Designing a minibinder against DndE

The target is DndE, a protein involved in sulfur modification of bacterial DNA. Its binding site is a mostly helical surface, with hydrophobic side chains alongside polar and charged ones.

Target sequence: MKLQRLRVCEEVDLRLRTLKARTGLTPNLLCRLGFCLSLNDPTPPDPDQYPEDSQREINRYTLTGPWDSLFVALLKERCYQDGFGEDELDSHFRAHVNRGVLILYKQVRELEDLARLV

Starting binder, 82 residues: MAKFLLEFQKTEDMSPREQFKALLKLIKKNKKKFKGLSKKEILALLAGSVAKVMVLAILKYGPDENGDVSAKDVKKVAKEML

Computed backbone of the complex, before any changes:
């Protein structure tokens, strides 16, 4: 995976701002949680649904935190299972992050709602 | 899985390449825990486990000063799950 920075779509940028206001959590953590939630969804996300049309650009390593190597391995395996090539890893990383934030937004109205994710 | 995540967290100061090698060794070392699971099931289990330890750390100890989760609190939660 060659991606160093991730630009989210406009809807996801809006939802990140809303989630931060509701929970106090940084967009980096929200995206990190979202990525994990999206990997648990058996349906492949569609990268074309998440254009890079917002002003929000996130550093990959601050997003992934201590999990970067694990996340890359999980993404490679997920893309393999879904029938996508290694040249599509960057677009699918972005797609899983975007979709994951939307999943999180639907379930979390305040910090305590994180309990629903476990 | 808490033990697996605790062992992986020990690699946090390694380069990304060294972390990846350590991850592969750790999966191989713990193959009994993954016995009978498809690759999709292993993927979901690992992703879910990472989300779980982060969520539990936030709920128990609160977010850090920056609104993130501290590696220290994640380690504490993972140990408590043992």
């Amino acid at each position: 995976m060659k991606l160093q920075r991730l630009r989210v779509c406009e809807e996801v940028d809006l939802r990140l701002r809303t989630l931060k206001a509701r929970t106090g959590l940084t967009p980096n953590l929200l995206c990190r949680l979202g990525f994990c939630l999206s990997l648990n969804d058996p349906t492949p996300p569609d990268p074309d649904q998440y254009p890079e049309d917002s002003q929000r650009e996130i550093n990959r390593y601050t997003l992934t935190g201590p999990w970067d190597s694990l996340f890359v391995a999980l993404l490679k395996e997920r893309c393999y299972q879904d029938g996508f090539g290694e040249d599509e890893l960057d677009s699918h990383f972005r797609a899983h992050v975007n979709r994951g934030v939307l999943i999180l937004y639907k379930q979390v109205r305040e910090l305590e709602d994180l309990a629903r994710l476990v | 899985m808490a033990k697996f995540l605790l062992e992986f967290q020990k690699t946090e100061d390694m380069s990304p390449r060294e972390q990846f090698k350590a991850l592969l060794k750790l999966i191989k070392k713990n193959k009994k825990k993954f016995k009978g699971l498809s690759k999709k099931e292993i993927l979901a289990l690992l992703a879910g486990s990472v989300a779980k330890v982060m969520v539990l750390a936030i709920l128990k100890y609160g977010p850090d000063e920056n609104g993130d989760v501290s590696a220290k609190d994640v380690k504490k939660v993972a140990k408590e799950m043992l």

All structures and binding effects described here are computed, not measured. Each variant adds mutations to the baseline, the best binder so far, and is compared with it.

What do F8L in helix 1 and D68A in a loop do?

Prediction: The variant ranks worse. Leu8 still lies against target Trp67 and Leu70, but Ala68 loses the salt bridge to target Arg32 and only grazes Thr26. The lost charge pair is a plausible cause, though the smaller side chain at position 8 may contribute.

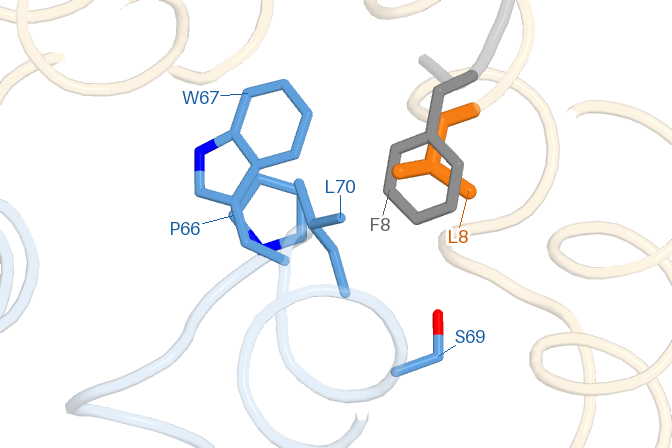
F8L near target Trp67 and Leu70, with the old side chain gray, the new one orange and target residues blue. The close-ups each come from a single predicted structure, whose polar contacts are dashed; only those that persist from model to model count as bonds in the text.

How does the binder fare with K39T and L46W, both in helix 3?

Prediction: The pair is predicted to be harmless, and the baseline stays. Thr39 keeps target Glu77 and adds Gln81, while Trp46 loses the contact with target Leu74. Shifts elsewhere, such as binder Phe4 reaching target Leu70, may compensate.

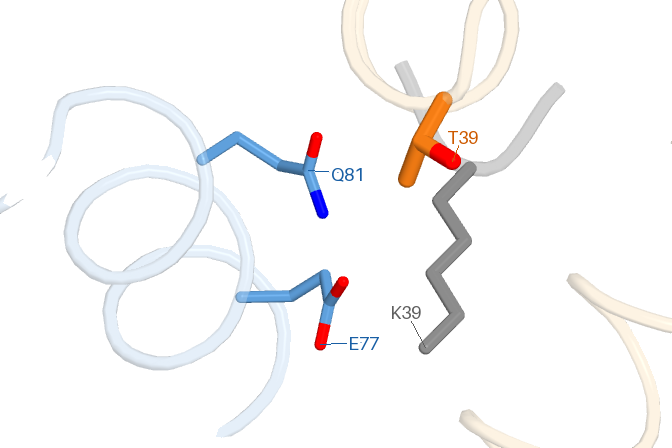
K39T beside target Glu77 and Gln81.

What follows from P16S in helix 2 and L56Y in helix 3?

Prediction: The variant ranks about the same and is not kept. Binder position 16 has little contact either way. Tyr56 rests on target Val118, which leucine only brushed, but this brings no net gain.

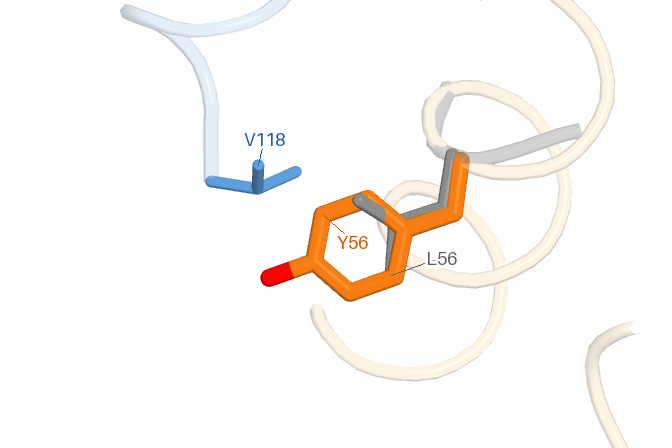
L56Y beside target Val118.

What happens with K39N and V50S in helix 3, plus P63Y in a loop?

Prediction: This variant ranks far worse. No reliable binding arrangement emerges, so its contacts cannot be read. In the baseline, Val50 nestles against target Cys36, Trp67 and Phe71, where a polar serine would probably fit poorly. The other mutations may also disturb contacts, Lys39 with target Glu77 and Pro63 with target Leu25.

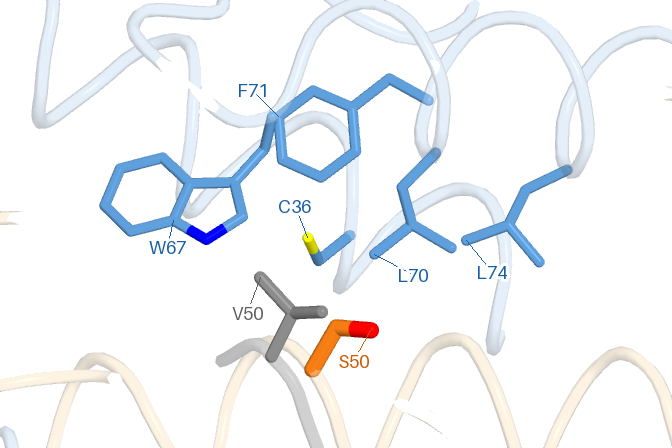
V50S among target Cys36, Trp67 and Phe71.

Do A51M and K52R in helix 3 change the ranking?

Prediction: The ranking is essentially unchanged, and the baseline stands. Met51 reaches beyond target Cys36 to Leu37 and Leu117, while Arg52 keeps both the positive charge and the contact with target Val118. There seems to be room for methionine, without an evident benefit.

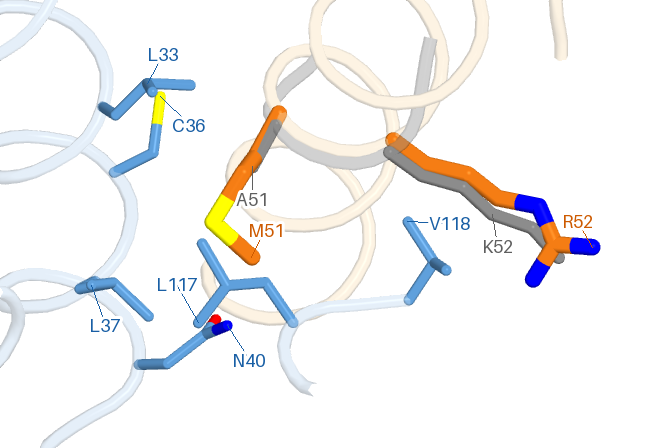
A51M and K52R near target Cys36, Leu37, Leu117 and Val118.

What is the effect of L23M in helix 2, V55F in helix 3 and D68Q?

Prediction: They are predicted to impair binding severely. Met23 shifts from target Leu70 to Ala73. Phe55 adds target Leu33 and Leu37 to valine's contacts, but its bulk may displace neighbors, since binder Ile58 leaves target Leu29. Neutral Gln68 also gives up the salt bridge to target Arg32.

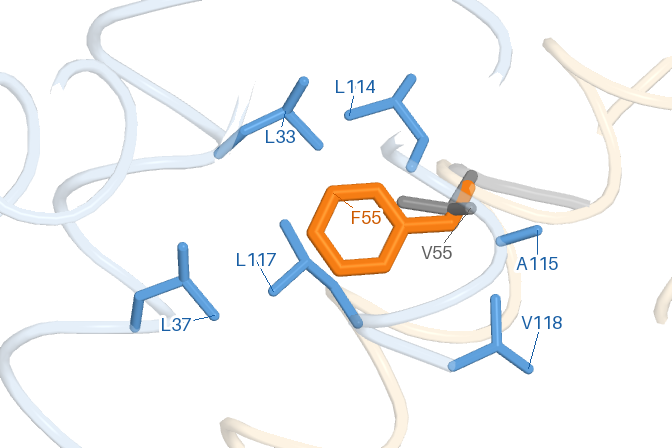
V55F among target Leu33, Leu37, Leu114, Leu117 and Val118.

How do L59F in helix 3 and D64N in the following loop compare with the baseline?

Prediction: The variant ranks better and becomes the baseline. Phe59 keeps target Leu114 and Ala115 and extends to Glu112. Binder position 64 has no lasting target contact before or after, so the broader aromatic surface is the likelier explanation, although the pair is not separated.

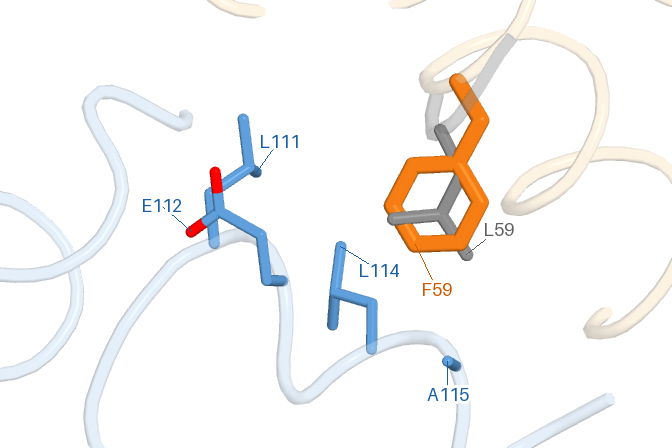
L59F near target Glu112, Leu114 and Ala115.

What comes of L5W in helix 1 together with L56M and D68W?

Prediction: The combination is predicted to destabilize the complex greatly. Trp5 adds target Leu70 to Trp67, while Met56 loses target Val118. Trp68 lies against target Thr26, Asn28 and Leu29 but cannot form the salt bridge to Arg32. Added bulk may be a poor substitute for that charge pair.

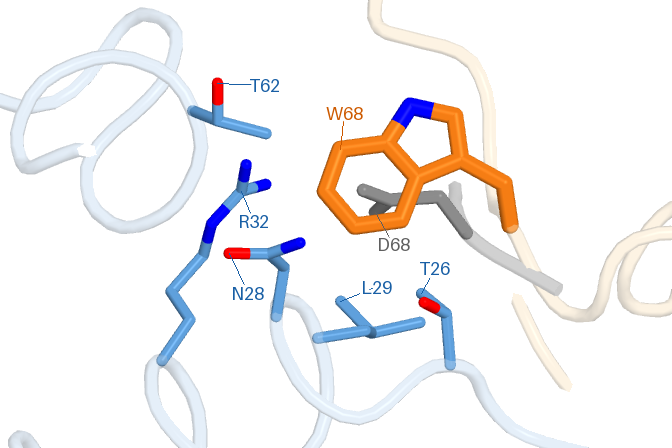
D68W near target Thr26, Asn28, Leu29 and Arg32.

What do F8Y and Q9L in helix 1 do alongside the loop mutation N66D?

Prediction: Together they are predicted to improve binding, and all are carried forward. Tyr8 contacts target Trp67 as well as Leu70, and hydrogen bonds to the backbone of Ser69 and Leu70. Leu9 adds target Pro66 to Trp67, plausibly suiting these rings better than polar glutamine does. Binder position 66 still only skims target Thr26.

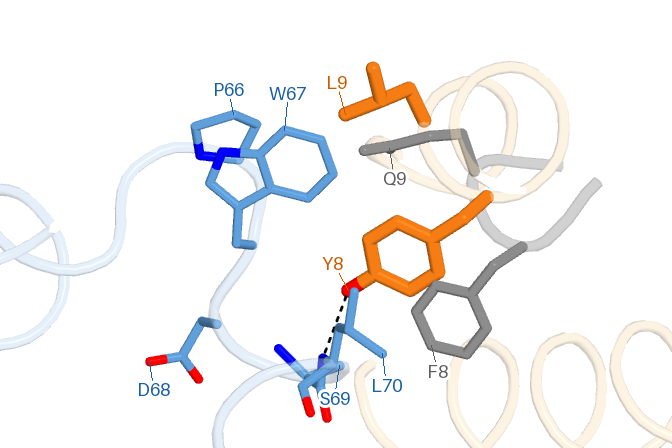
F8Y and Q9L near target Pro66, Trp67, Ser69 and Leu70.

Where does a variant with A47H and V55F, both in helix 3, rank?

Prediction: It is far inferior by the score, and its placement on the target is too uncertain to interpret. Baseline Ala47 sits against target Cys36 and Leu39, and Val55 against target Leu114, Leu117 and Val118. Larger rings may crowd these spots. Both variants containing V55F fare badly, though neither isolates it.

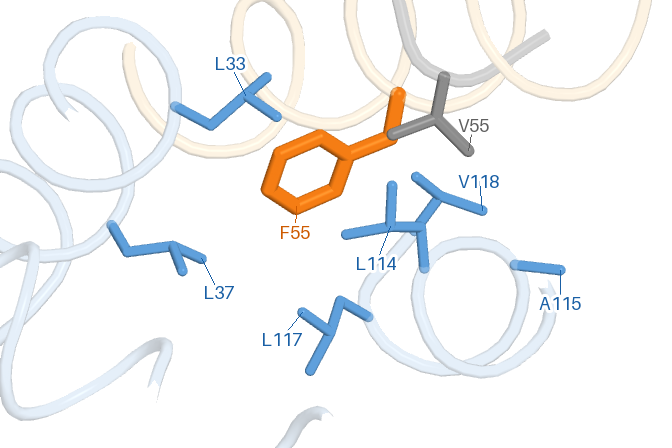
V55F with target Leu33, Leu114, Leu117 and Val118.

How does the complex respond to L46Y and V53M in helix 3?

Prediction: The pair is predicted to be very harmful. Tyr46 loses target Leu74, Met53 loses target Trp67, and binder Leu5 and Tyr8 also part from that tryptophan. Because the L46W variant lost the same leucine contact without penalty, disruption around target Trp67 may matter more.

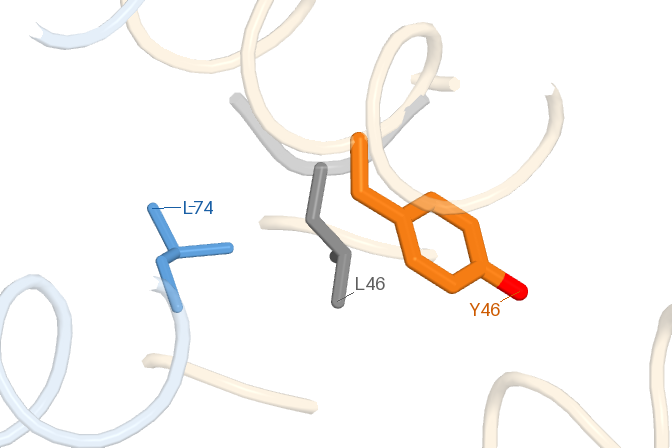
L46Y beside target Leu74.

What about F20E in helix 2, with K52E and M54I in helix 3?

Prediction: The variant ranks far worse. Glu20 gains a salt bridge to target Lys76, Glu52 keeps target Val118, and Ile54 adds target Leu29 to Arg32 and Leu33. These contacts do not explain the drop. The added negative charge may play a part, as may Tyr8 losing its hydrogen bond to target Ser69 and Leu9 leaving target Pro66.

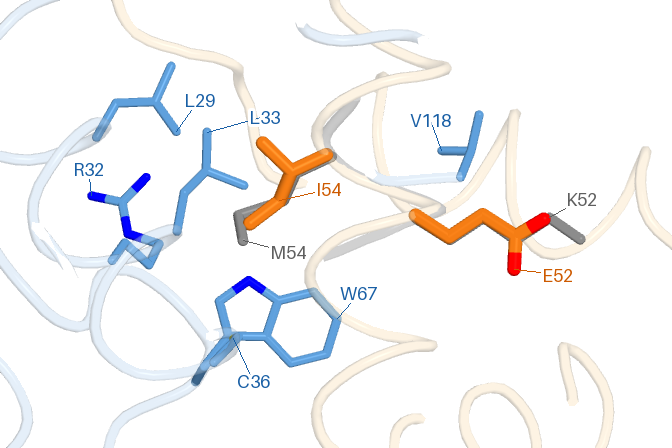
M54I and K52E near target Leu29, Arg32, Leu33 and Val118.

What results from L9E combined with A44L and L56F in helix 3?

Prediction: Binding is predicted to be strongly impaired. Glu9 loses target Trp67 and scarcely reaches Pro66, suggesting that a charge suits this nonpolar patch poorly. Leu44 makes fuller contact with target Asn40, while Phe56 retains only a trace of contact with target Val118. Either could share responsibility.

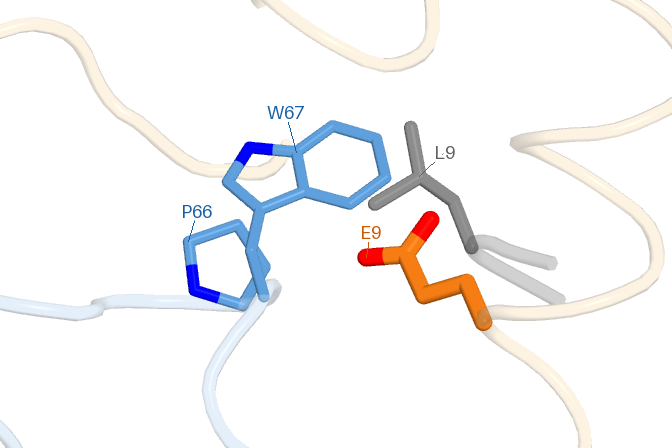
L9E beside target Pro66 and Trp67.

How do L43V and M54V in helix 3 fare with A71V in helix 4?

Prediction: The set is predicted to be helpful and enters the baseline. Val43 trades target Arg78 for Leu74 while keeping Leu39 and Glu77. Val54 retains target Leu33 but not Arg32, and Val71 touches target Pro66 as alanine did. Compact side chains may let helix 3 settle better, consistent with binder Lys40 gaining a hydrogen bond to the backbone of target Pro42.

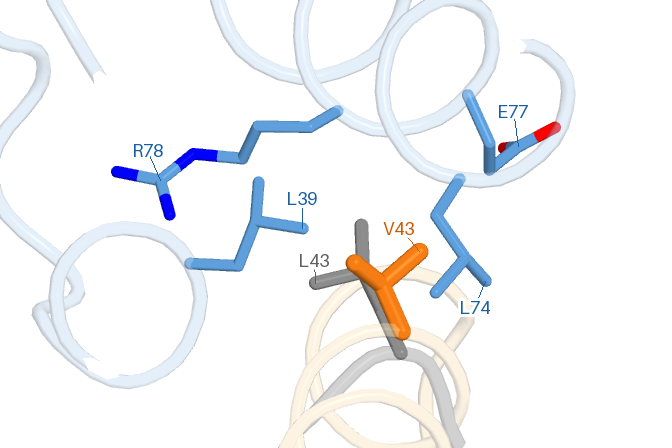
L43V among target Leu39, Leu74, Glu77 and Arg78.

What is the effect of F20T, K39R and the neighboring K40Q?

Prediction: The variant ranks about level, so the baseline stays. Thr20 gives up most of phenylalanine's contact with target Ser69, Val72 and Ala73. Arg39 gains a salt bridge to target Glu77. Gln40 loses the bridge to target Asp82 and the hydrogen bond to Pro42, but also removes a positive charge near target Arg78. Gains and losses may cancel.

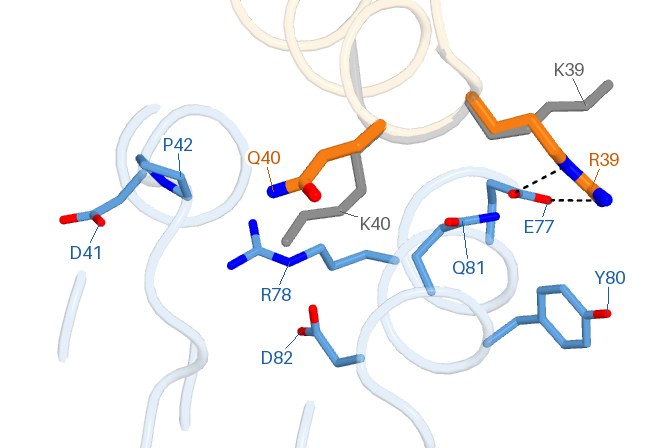
K40Q and K39R near target Pro42, Glu77, Arg78, Gln81 and Asp82.

What happens with Y8F, F59Y and, in helix 4, K76E?

Prediction: They are predicted to be harmless overall and are not kept. Phe8 stays against target Trp67 and Leu70 without tyrosine's hydrogen bonds, while Tyr59 gains hydrogen bonds to the target backbone around Glu112. Binder position 76 remains off the interface. Either the rings matter more than their hydroxyls, or the changes offset each other.

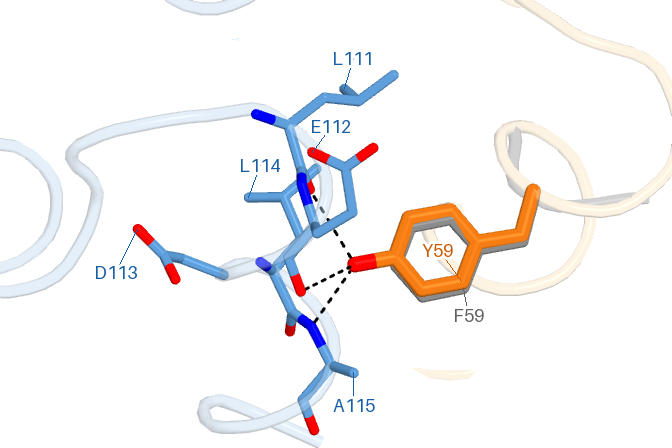
F59Y near target Leu111, Glu112, Leu114 and Ala115.

The best design overall carries F8Y, Q9L, L43V, M54V, L59F, D64N, N66D and A71V. It ranks far better than the start, and its interface is predicted with confidence.

Final sequence: MAKFLLEYLKTEDMSPREQFKALLKLIKKNKKKFKGLSKKEIVALLAGSVAKVVVLAIFKYGPNEDGDVSVKDVKKVAKEML

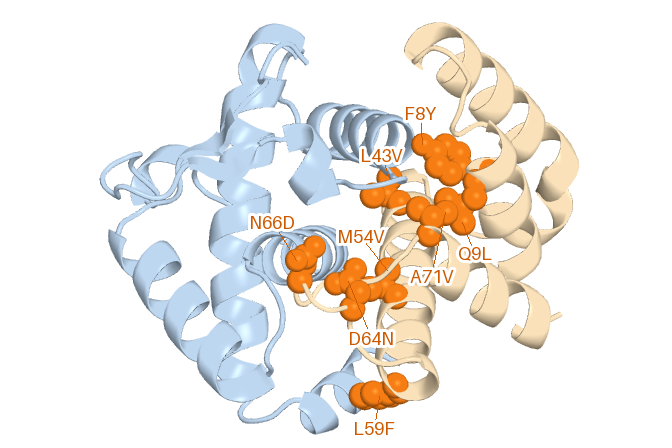
The final complex, with the target pale blue, the binder pale orange and side chains that differ from the start as orange spheres.

Against DndE, the predictions favor a binder whose helix 3 presents compact hydrophobic side chains. Val43, Ala47, Val50, Val53, Val54 and Val55 cover the target surface that includes Leu33, Cys36, Leu39, Trp67, Leu74 and Val118. Around this core, they favor an aromatic ring at binder position 8 and leucine at 9 for target Pro66, Trp67 and Leu70, and another ring at binder position 59 for target Leu114 and Ala115. They also favor keeping binder Asp68 paired with target Arg32, since every variant replacing it ranks worse. Binder positions 39, 40 and 51 appear more forgiving.

The predictions argue against rings at binder positions 47 and 55, a polar residue at 50, a negative charge at 9 or 52, and changes that loosen packing around target Trp67. Each of these preferences is inferred from mutations made in combination, and extra contacts alone do not ensure a better rank.